Shaping a minibinder for an acylphosphatase-like protein

A protein surface that mixes exposed backbone, charged arginines and bulky tryptophans poses an awkward chemical problem. A partner has to cover the greasy parts while replacing the hydrogen bonds that the polar parts would otherwise make with water. The target here, an acylphosphatase-like domain-containing protein from Anaerolineae, offered such a site, spread across loops and neighbouring helices.

Target sequence: MSEAWTYEIEVQGRIGERWAHWFDDMLVTARGEAQSARTTLTGTVADQAALLGLLQKLYTLGLPLLLVRRK

Starting binder, 94 residues: MSEEEELEPVFLGDEPTPEEVRRVIRVLRRRLEERERIVRLARELGEGEEEARRALREIIEIIEDLIDLLLDYMDEEGRELVRELRKEIERALQ

This is the structural model for those sequences.
């Protein structure tokens, strides 16, 4: 429950750094342009429930999930 | 007329345009409709309705948070879309 892991989550689309707080202050790195744009969220996630919450936010925004990796 | 624009999953830069915000609002409406359909199917099947309704409430919370974050970037058309979406949310919660 209190174990935190570092995750890398990549989606298609662009998310600006100003929205990082809404994604639990994950490091937000966007790259690419237009249809090839993708954004990587990297950081420590408190537990599995927090991970699912982040993924649900991305799904709700309609950003196709490309990768979820626990580091 | 602009349905194909919904296939461009660009969320928002640091200064989103009103058009980008309107696209996000339309995606949110689709997500709500998908969850409502799941609730209806669970009810028809007699299995899983409580879980489906919990998922519906969870996505509604996310939708409301996003609407609040996007308020400063909306134009009049976007505000109308939000009003329609909020009516759908009220109906879904009844």
């Amino acid at each position: 429950m209190s174990e935190a892991w570092t995750y890398e989550i990549e989606v298609q689309g662009r998310i600006g750094e100003r929205w990082a707080h809404w994604f639990d202050d994950m490091l937000v790195t966007a790259r690419g342009e237009a249809q090839s744009a993708r954004t990587t969220l990297t950081g420590t996630v408190a537990d599995q429930a927090a991970l699912l919450g982040l993924l649900q936010k991305l799904y709700t925004l309609g950003l196709p999930l490309l990768l979820v990796r626990r580091k | 007329m602009s349905e194909e624009e919904e296939l461009e999953p660009v969320f928002l830069g640091d200064e989103p345009t009103p058009e980008e915000v309107r696209r996000v609002i339309r995606v949110l409406r689709r997500r709500l409709e998908e969850r409502e359909r799941i609730v209806r199917l669970a009810r028809e099947l007699g299995e899983g309705e409580e879980e489906a309704r919990r998922a519906l409430r969870e996505i509604i919370e996310i939708i409301e948070d996003l609407i609040d974050l996007l308020l400063d970037y909306m134009d009049e058309e976007g505000r109308e879309l939000v009003r329609e979406l909020r009516k759908e949310i009220e109906r879904a919660l009844q």

At the start, a binder loop ran along target residues Arg14 to Trp19, while the binder's second and third helices covered target Trp19, Trp22 and the stretch from Gln56 to Leu61. Nothing was measured in a lab: every structure and outcome was a computed prediction. Each candidate made replacements in the current lead, the best binder up to that point.

With glutamate 8 to lysine and leucine 66 to valine, predicted binding improved. In the binder loop, Glu8 had only grazed target Gln35, and Lys8 found no lasting partner. On the third helix, the smaller Val66 kept leucine's contacts with target Trp22 and Leu61. Elsewhere, binder Val10 gained backbone hydrogen bonding to target Arg14, and binder Asp65 settled against target Trp22, suggesting a closer fit. This became the current lead.

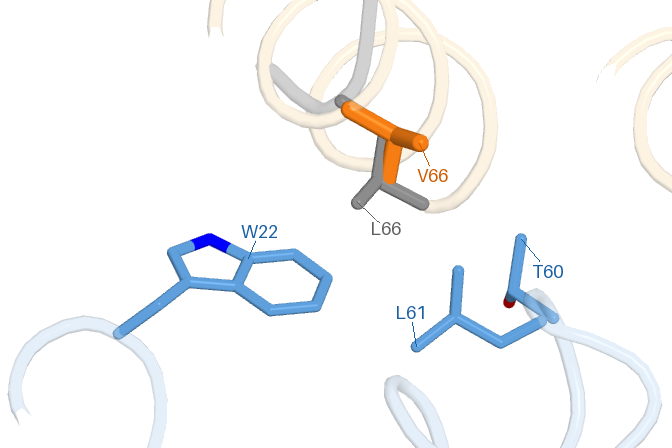
Leucine 66 to valine beside target Trp22, Thr60 and Leu61, with the old side chain gray, the new one orange and target residues blue. Here and below, any dashes link polar atoms that lie close in one sampled model; a bond that most other predictions lack is treated as absent in the text.

Lysine 8 to glutamate, paired with leucine 41 to alanine, roughly matched the current lead in the predictions and was not kept. Neither position held the target before or after. Undoing the lysine at no apparent cost hinted that binder Val66 had mattered more in the previous candidate.

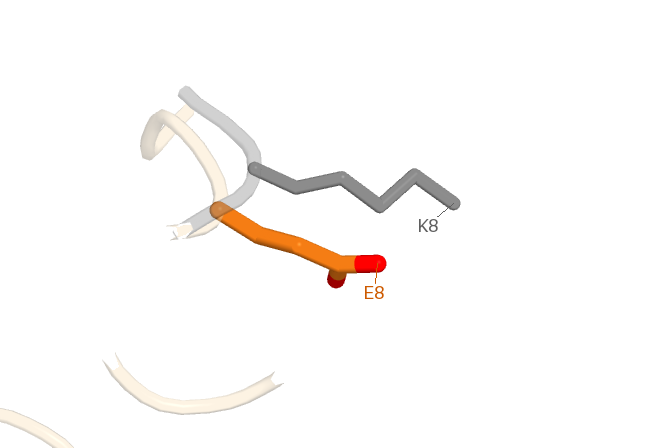
Lysine 8 to glutamate, with no target residue close enough to draw.

For leucine 12 to glutamate with tyrosine 73 to asparagine, predicted affinity sank below the current lead's. Binder Leu12 had paired its backbone with target Arg14 and Gly16 and rested against Trp19, but Glu12 merely brushed Arg14. The short Asn73, on the third helix, scarcely reached target Arg18, which tyrosine had touched. Backbone pairing with target Arg14 shifted to binder Phe11, so the loop seemed to have slipped.

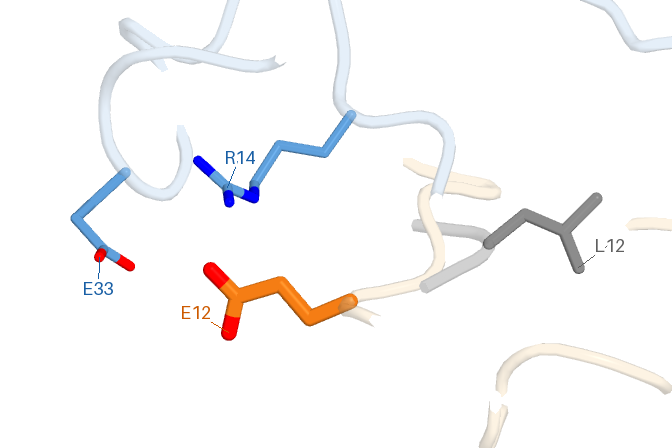
Leucine 12 to glutamate near target Arg14 and Glu33, with the old binder laid onto the new pose.

The candidate carrying isoleucine 59 to serine and leucine 69 to tyrosine was predicted to bind far less strongly. On the third helix, Ile59 had covered target Thr60, and Leu69 had lain against target Trp19 and Trp22. The variant could not be placed reliably, so lost nonpolar cover and crowding at the tryptophans remained guesses.

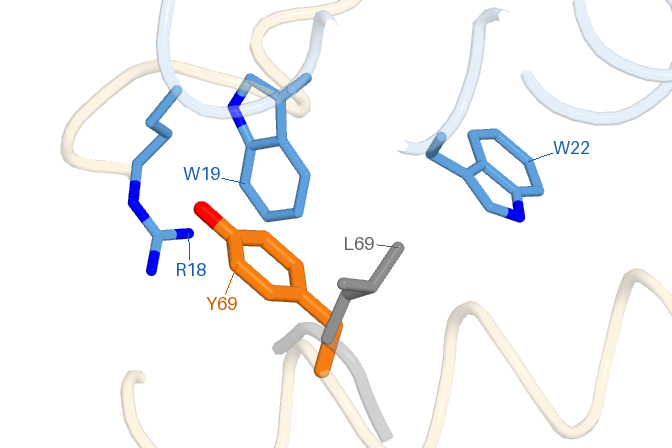
Leucine 69 to tyrosine near target Arg18, Trp19 and Trp22, with the variant laid onto the earlier design's pose.

Glycine 13 to aspartate and aspartate 65 to glutamate together improved modelled binding. In the loop, Gly13 had offered a backbone hydrogen bond to target Trp19; Asp13 formed a salt bridge with target Arg14. Binder Glu65 preserved aspartate's hydrogen bond and packing with target Trp22. The new charge pair was the likelier explanation, though it was not isolated. Both replacements were carried forward.

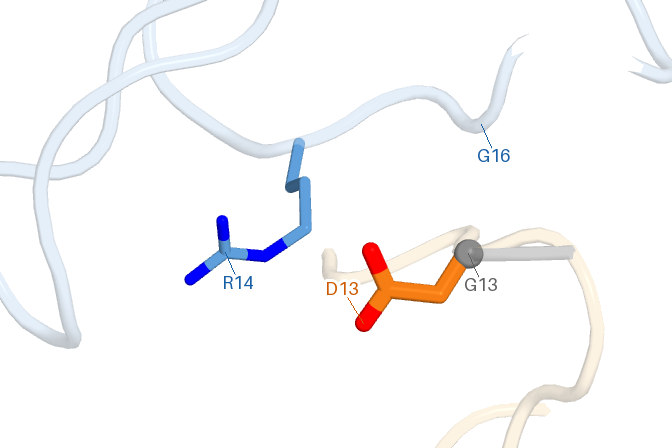
Glycine 13 to aspartate beside target Arg14 and Gly16.

Against the current lead, leucine 28 to methionine with valine 66 to methionine was predicted to be better. On the second helix, Met28 reached target Leu61 as well as leucine's partner, Thr60. Binder Met66 still met target Trp22 and Leu61, and binder Pro16 gained contact with target Trp19. Flexible, unbranched methionines may have moulded well to this patch, and both were kept.

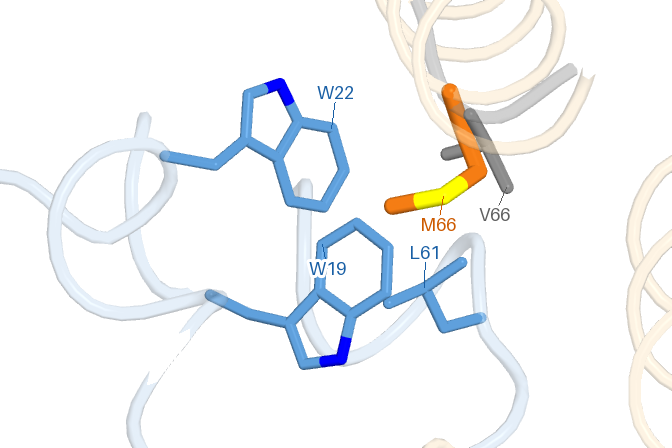
Valine 66 to methionine among target Trp19, Trp22 and Leu61.

After leucine 12 to tryptophan and methionine 66 to tryptophan, computed binding was sharply reduced. Binder Trp12 kept the backbone pairing and added target Leu61, while Trp66 traded target Trp22 for Phe23. Binder Asp14 lost its hold on target Gly16 and Glu17, suggesting that the large rings were accommodated at the loop's expense.

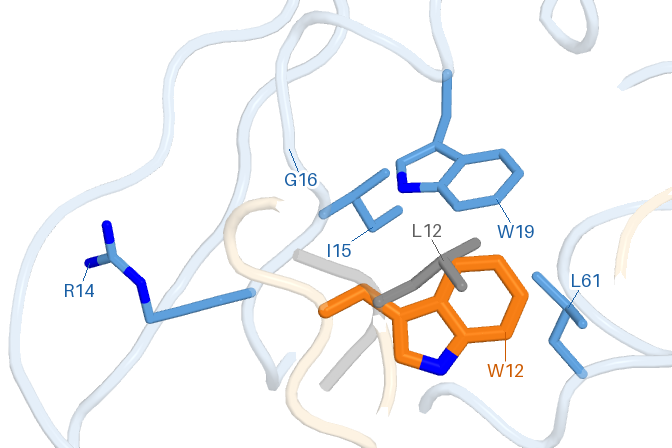
Leucine 12 to tryptophan near target Arg14, Gly16, Trp19 and Leu61.

Valine 27 to phenylalanine with isoleucine 62 to tyrosine underperformed the current lead by a wide predicted margin. Binder Phe27 pressed against target Leu61 and Gly62, which valine had only skimmed. Binder Ile62, however, had spanned target Trp22, Gln56, Lys57 and Thr60, and tyrosine retained just Gln56 and Lys57. Losing that bridge between target helices may have outweighed the added packing.

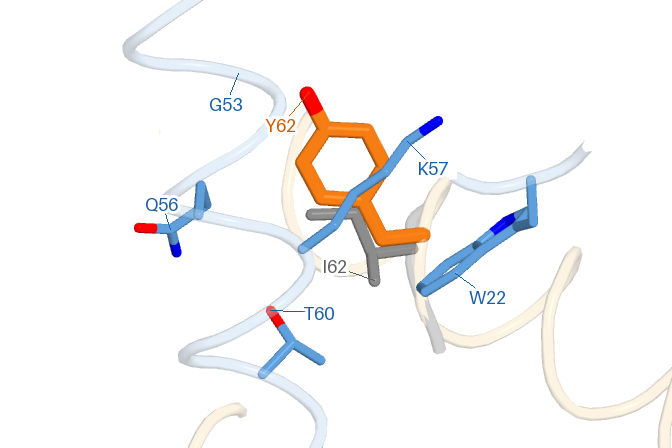
Isoleucine 62 to tyrosine near target Trp22, Gln56, Lys57 and Thr60.

With aspartate 14 to glutamate and methionine 28 to phenylalanine, expected affinity fell far below the current lead's. Binder Glu14 kept aspartate's hydrogen bonds to the backbone of target Glu17 and Arg18, but brought its negative charge close to Glu17's. Binder Glu15 also lost its salt bridge to target Arg18. Binder Phe28 kept methionine's partners, making repulsion in the loop a plausible cause.

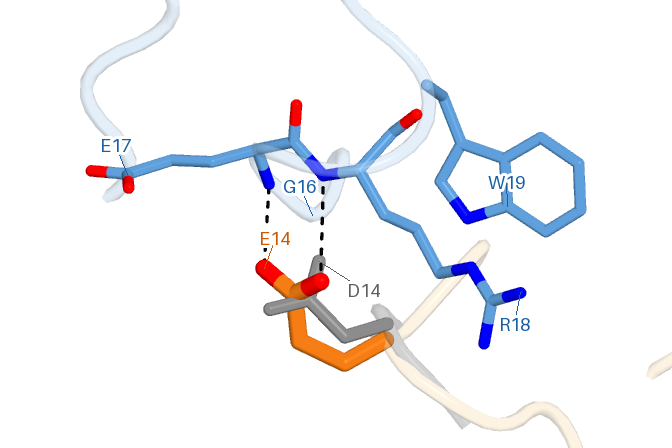
Aspartate 14 to glutamate beside target Gly16, Glu17, Arg18 and Trp19.

Aspartate 13 to glycine and leucine 69 to phenylalanine greatly impaired predicted binding. Binder Gly13 retained the backbone hydrogen bond to target Trp19 but gave up the salt bridge to Arg14. Binder Phe69 touched target Trp19 without leucine's contact to Trp22. Either loss could have contributed.

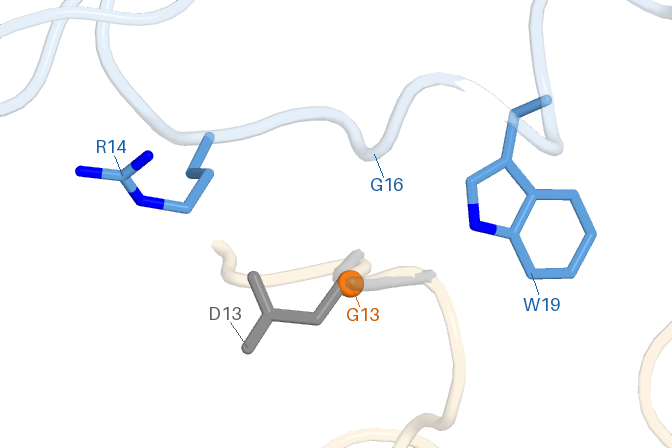
Aspartate 13 to glycine near target Arg14, Gly16 and Trp19.

Valine 27 to leucine with isoleucine 63 to aspartate came out far worse than the current lead in the predictions. Both original residues had lain at the fringe of target Thr60, and no dependable arrangement emerged for the variant. A charge in a nonpolar position might have disturbed the binder's own helix packing, but the contacts could not settle this.

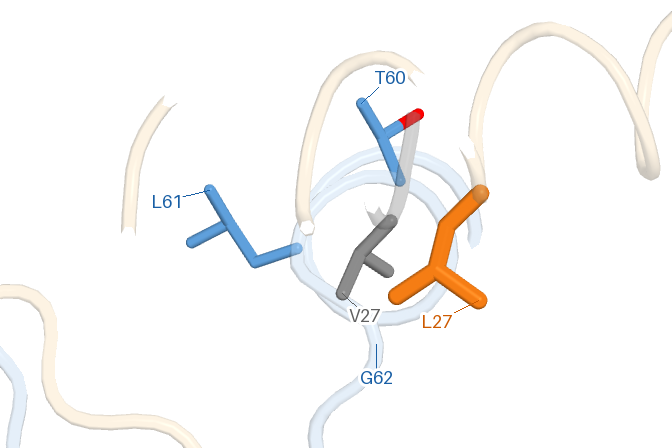
Valine 27 to leucine near target Thr60, Leu61 and Gly62.

Following aspartate 14 to glutamate and arginine 35 to methionine, modelled binding dropped steeply. Binder Met35 lost arginine's faint touch on target Tyr59, and binder Ile59 came away from target Thr60. Binder Glu14 again sat near the like charge of target Glu17. Seeing this with a different companion replacement strengthened the case for the shorter aspartate.

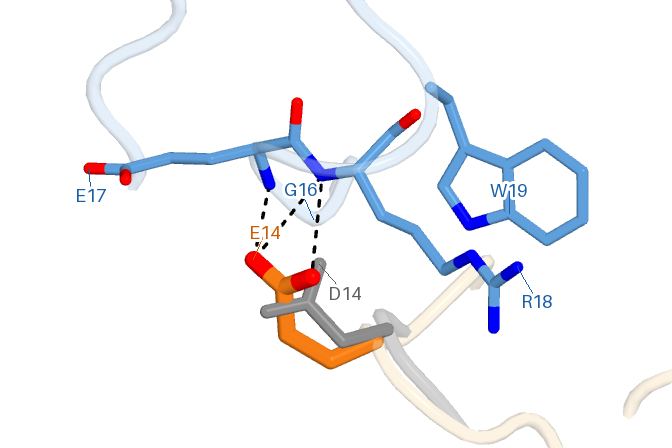
Aspartate 14 to glutamate alongside target residues Gly16 to Trp19.

Proline 16 to alanine with isoleucine 59 to valine was predicted to trail the current lead badly. Binder Ala16 lost proline's contact with target Trp19, and the shorter Val59 hardly reached target Thr60. Binder Asp14 gained a salt bridge to target Arg18 but let go of Gly16 and Glu17. Trimming both side chains apparently loosened separate parts of the interface.

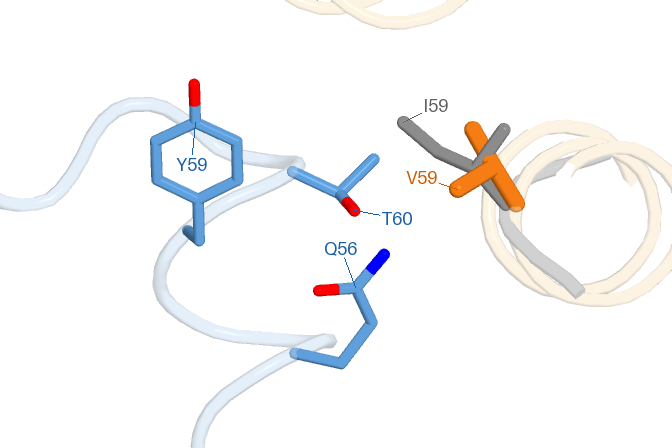
Isoleucine 59 to valine near target Gln56, Tyr59 and Thr60.

For valine 27 to isoleucine with tyrosine 73 to methionine, computed affinity sank far below the current lead's. Binder Ile27 met target Gly62 more firmly, while Met73 exchanged tyrosine's hydrogen bond to target Arg18 for packing against Arg18 and Trp19. Binder Glu15 lost its salt bridge, and binder Pro16 and Met28 lost packing. The new nonpolar contacts seemingly could not compensate.

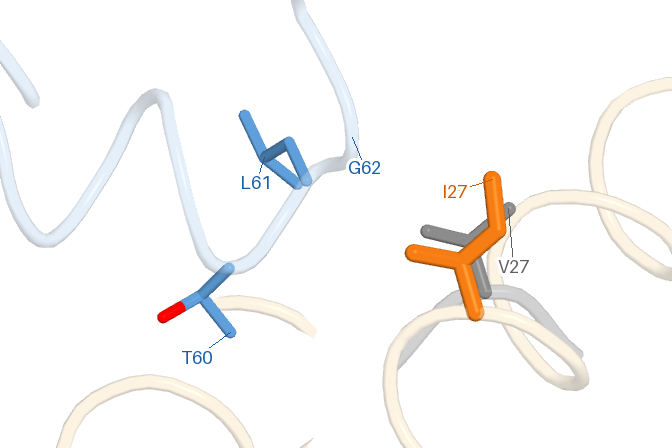
Valine 27 to isoleucine beside target Thr60, Leu61 and Gly62.

The candidate with isoleucine 38 to glutamate and isoleucine 59 to methionine was predicted to bind more strongly, and became the current lead. Position 38, on the second helix, had no stable target contact either way. Binder Met59 lay against target Tyr59, whereas isoleucine had touched Thr60. Methionine's sulfur often sits well beside aromatic rings, which may have helped.

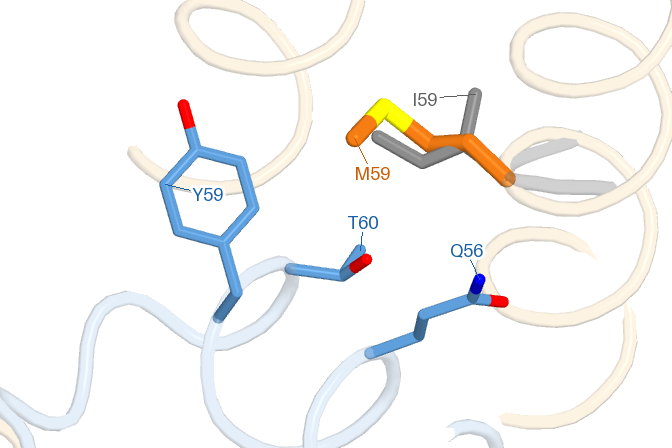
Isoleucine 59 to methionine near target Gln56, Tyr59 and Thr60.

Valine 10 to isoleucine and valine 24 to isoleucine improved predicted binding, and both were kept. In the loop, Ile10 preserved backbone pairing with target Arg14 and contact with Leu63 while also reaching Gly62. Binder Ile24, like valine, only grazed target Leu61, and binder Glu65 regained packing against target Trp22. The slightly larger side chains perhaps filled spare room.

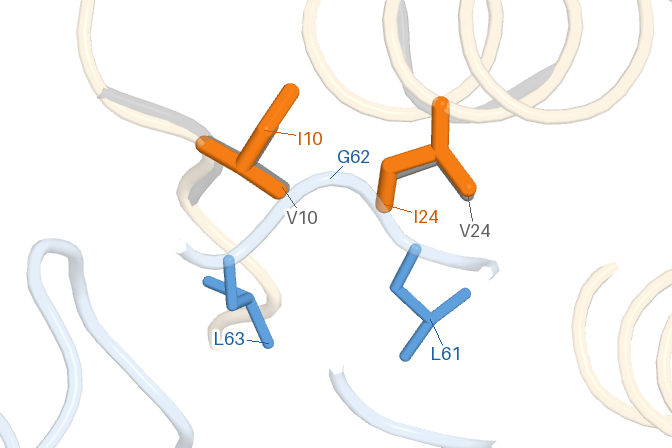
Valine 10 to isoleucine and valine 24 to isoleucine near target Leu61, Gly62 and Leu63.

Compared with the current lead, proline 16 to isoleucine with methionine 59 to lysine was computed to be worse. Binder Lys59 left target Tyr59 and hydrogen-bonded to Gln56 and Thr60. Binder Ile16, like alanine earlier, lost target Trp19, as did the backbone of binder Asp13. Proline's rigid ring may have held the loop in shape.

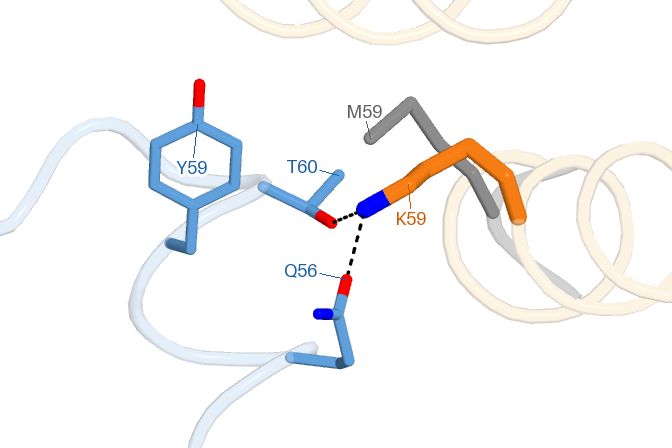
Methionine 59 to lysine beside target Gln56, Tyr59 and Thr60.

With arginine 31 to methionine and arginine 35 to tyrosine, predicted binding was reduced. On the second helix, Met31 still rested against target Tyr59 and Thr60 but could not supply arginine's hydrogen bond to the Tyr59 backbone. Binder Tyr35 made fuller contact with that same tyrosine, seemingly too little to offset the missing bond and packing lost at binder Ile10 and Glu65.

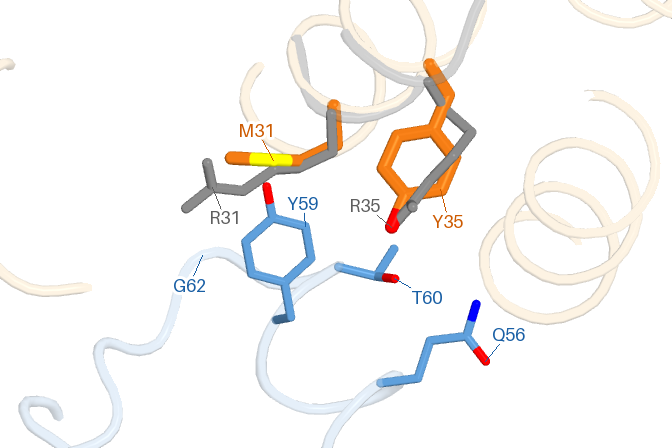
Arginine 31 to methionine and arginine 35 to tyrosine near target Gln56, Tyr59, Thr60 and Gly62.

The best design overall was the candidate that introduced Ile10 and Ile24, having inherited Lys8, Asp13, Met28, Glu38, Met59, Glu65 and Met66. It was predicted to bind far better than the starting binder, with a confidently modelled interface.

Final sequence: MSEEEELKPIFLDDEPTPEEVRRIIRVMRRRLEEREREVRLARELGEGEEEARRALREMIEIIEEMIDLLLDYMDEEGRELVRELRKEIERALQ

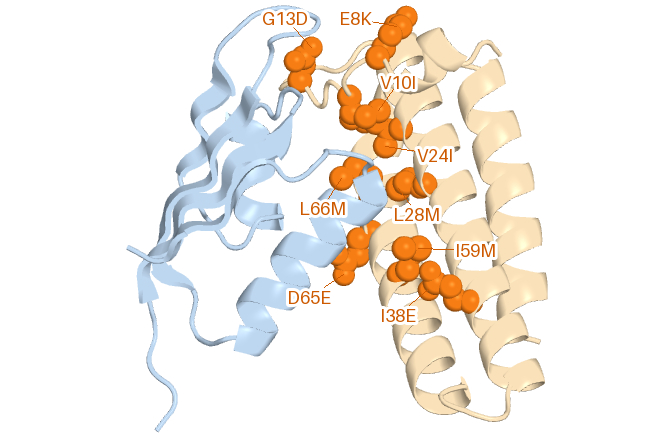
The whole final complex, with the target pale blue, the binder pale orange and side chains that differ from the start as orange spheres.

Because replacements came in pairs, preferences at single positions remained inferences. In the binder loop, the predictions favored nonpolar Ile10 and Leu12, pairing their backbones with the target's Arg14 to Gly16 stretch. They also favored acidic Asp13 and Glu15 opposite target Arg14 and Arg18, a short Asp14 bonding to the backbone of target Glu17 and Arg18, and Pro16 against target Trp19.

On the binder's helices, the predictions favored medium-sized nonpolar side chains, with Met28, Met59, Ile62, Met66 and Leu69 covering the target's tryptophans and its Tyr59 to Leu61 patch. Hydrogen bonds bordered that cover, from binder Arg31 and Glu34 to target Tyr59, binder Glu65 to target Trp22, and binder Tyr73 to target Arg18. The predictions disfavored candidates that put aromatic rings at binder positions 12, 62, 66 or 69, placed acids at 12 or 63, enlarged 27, shrank 59, or lengthened Asp14 toward the negative charge of target Glu17.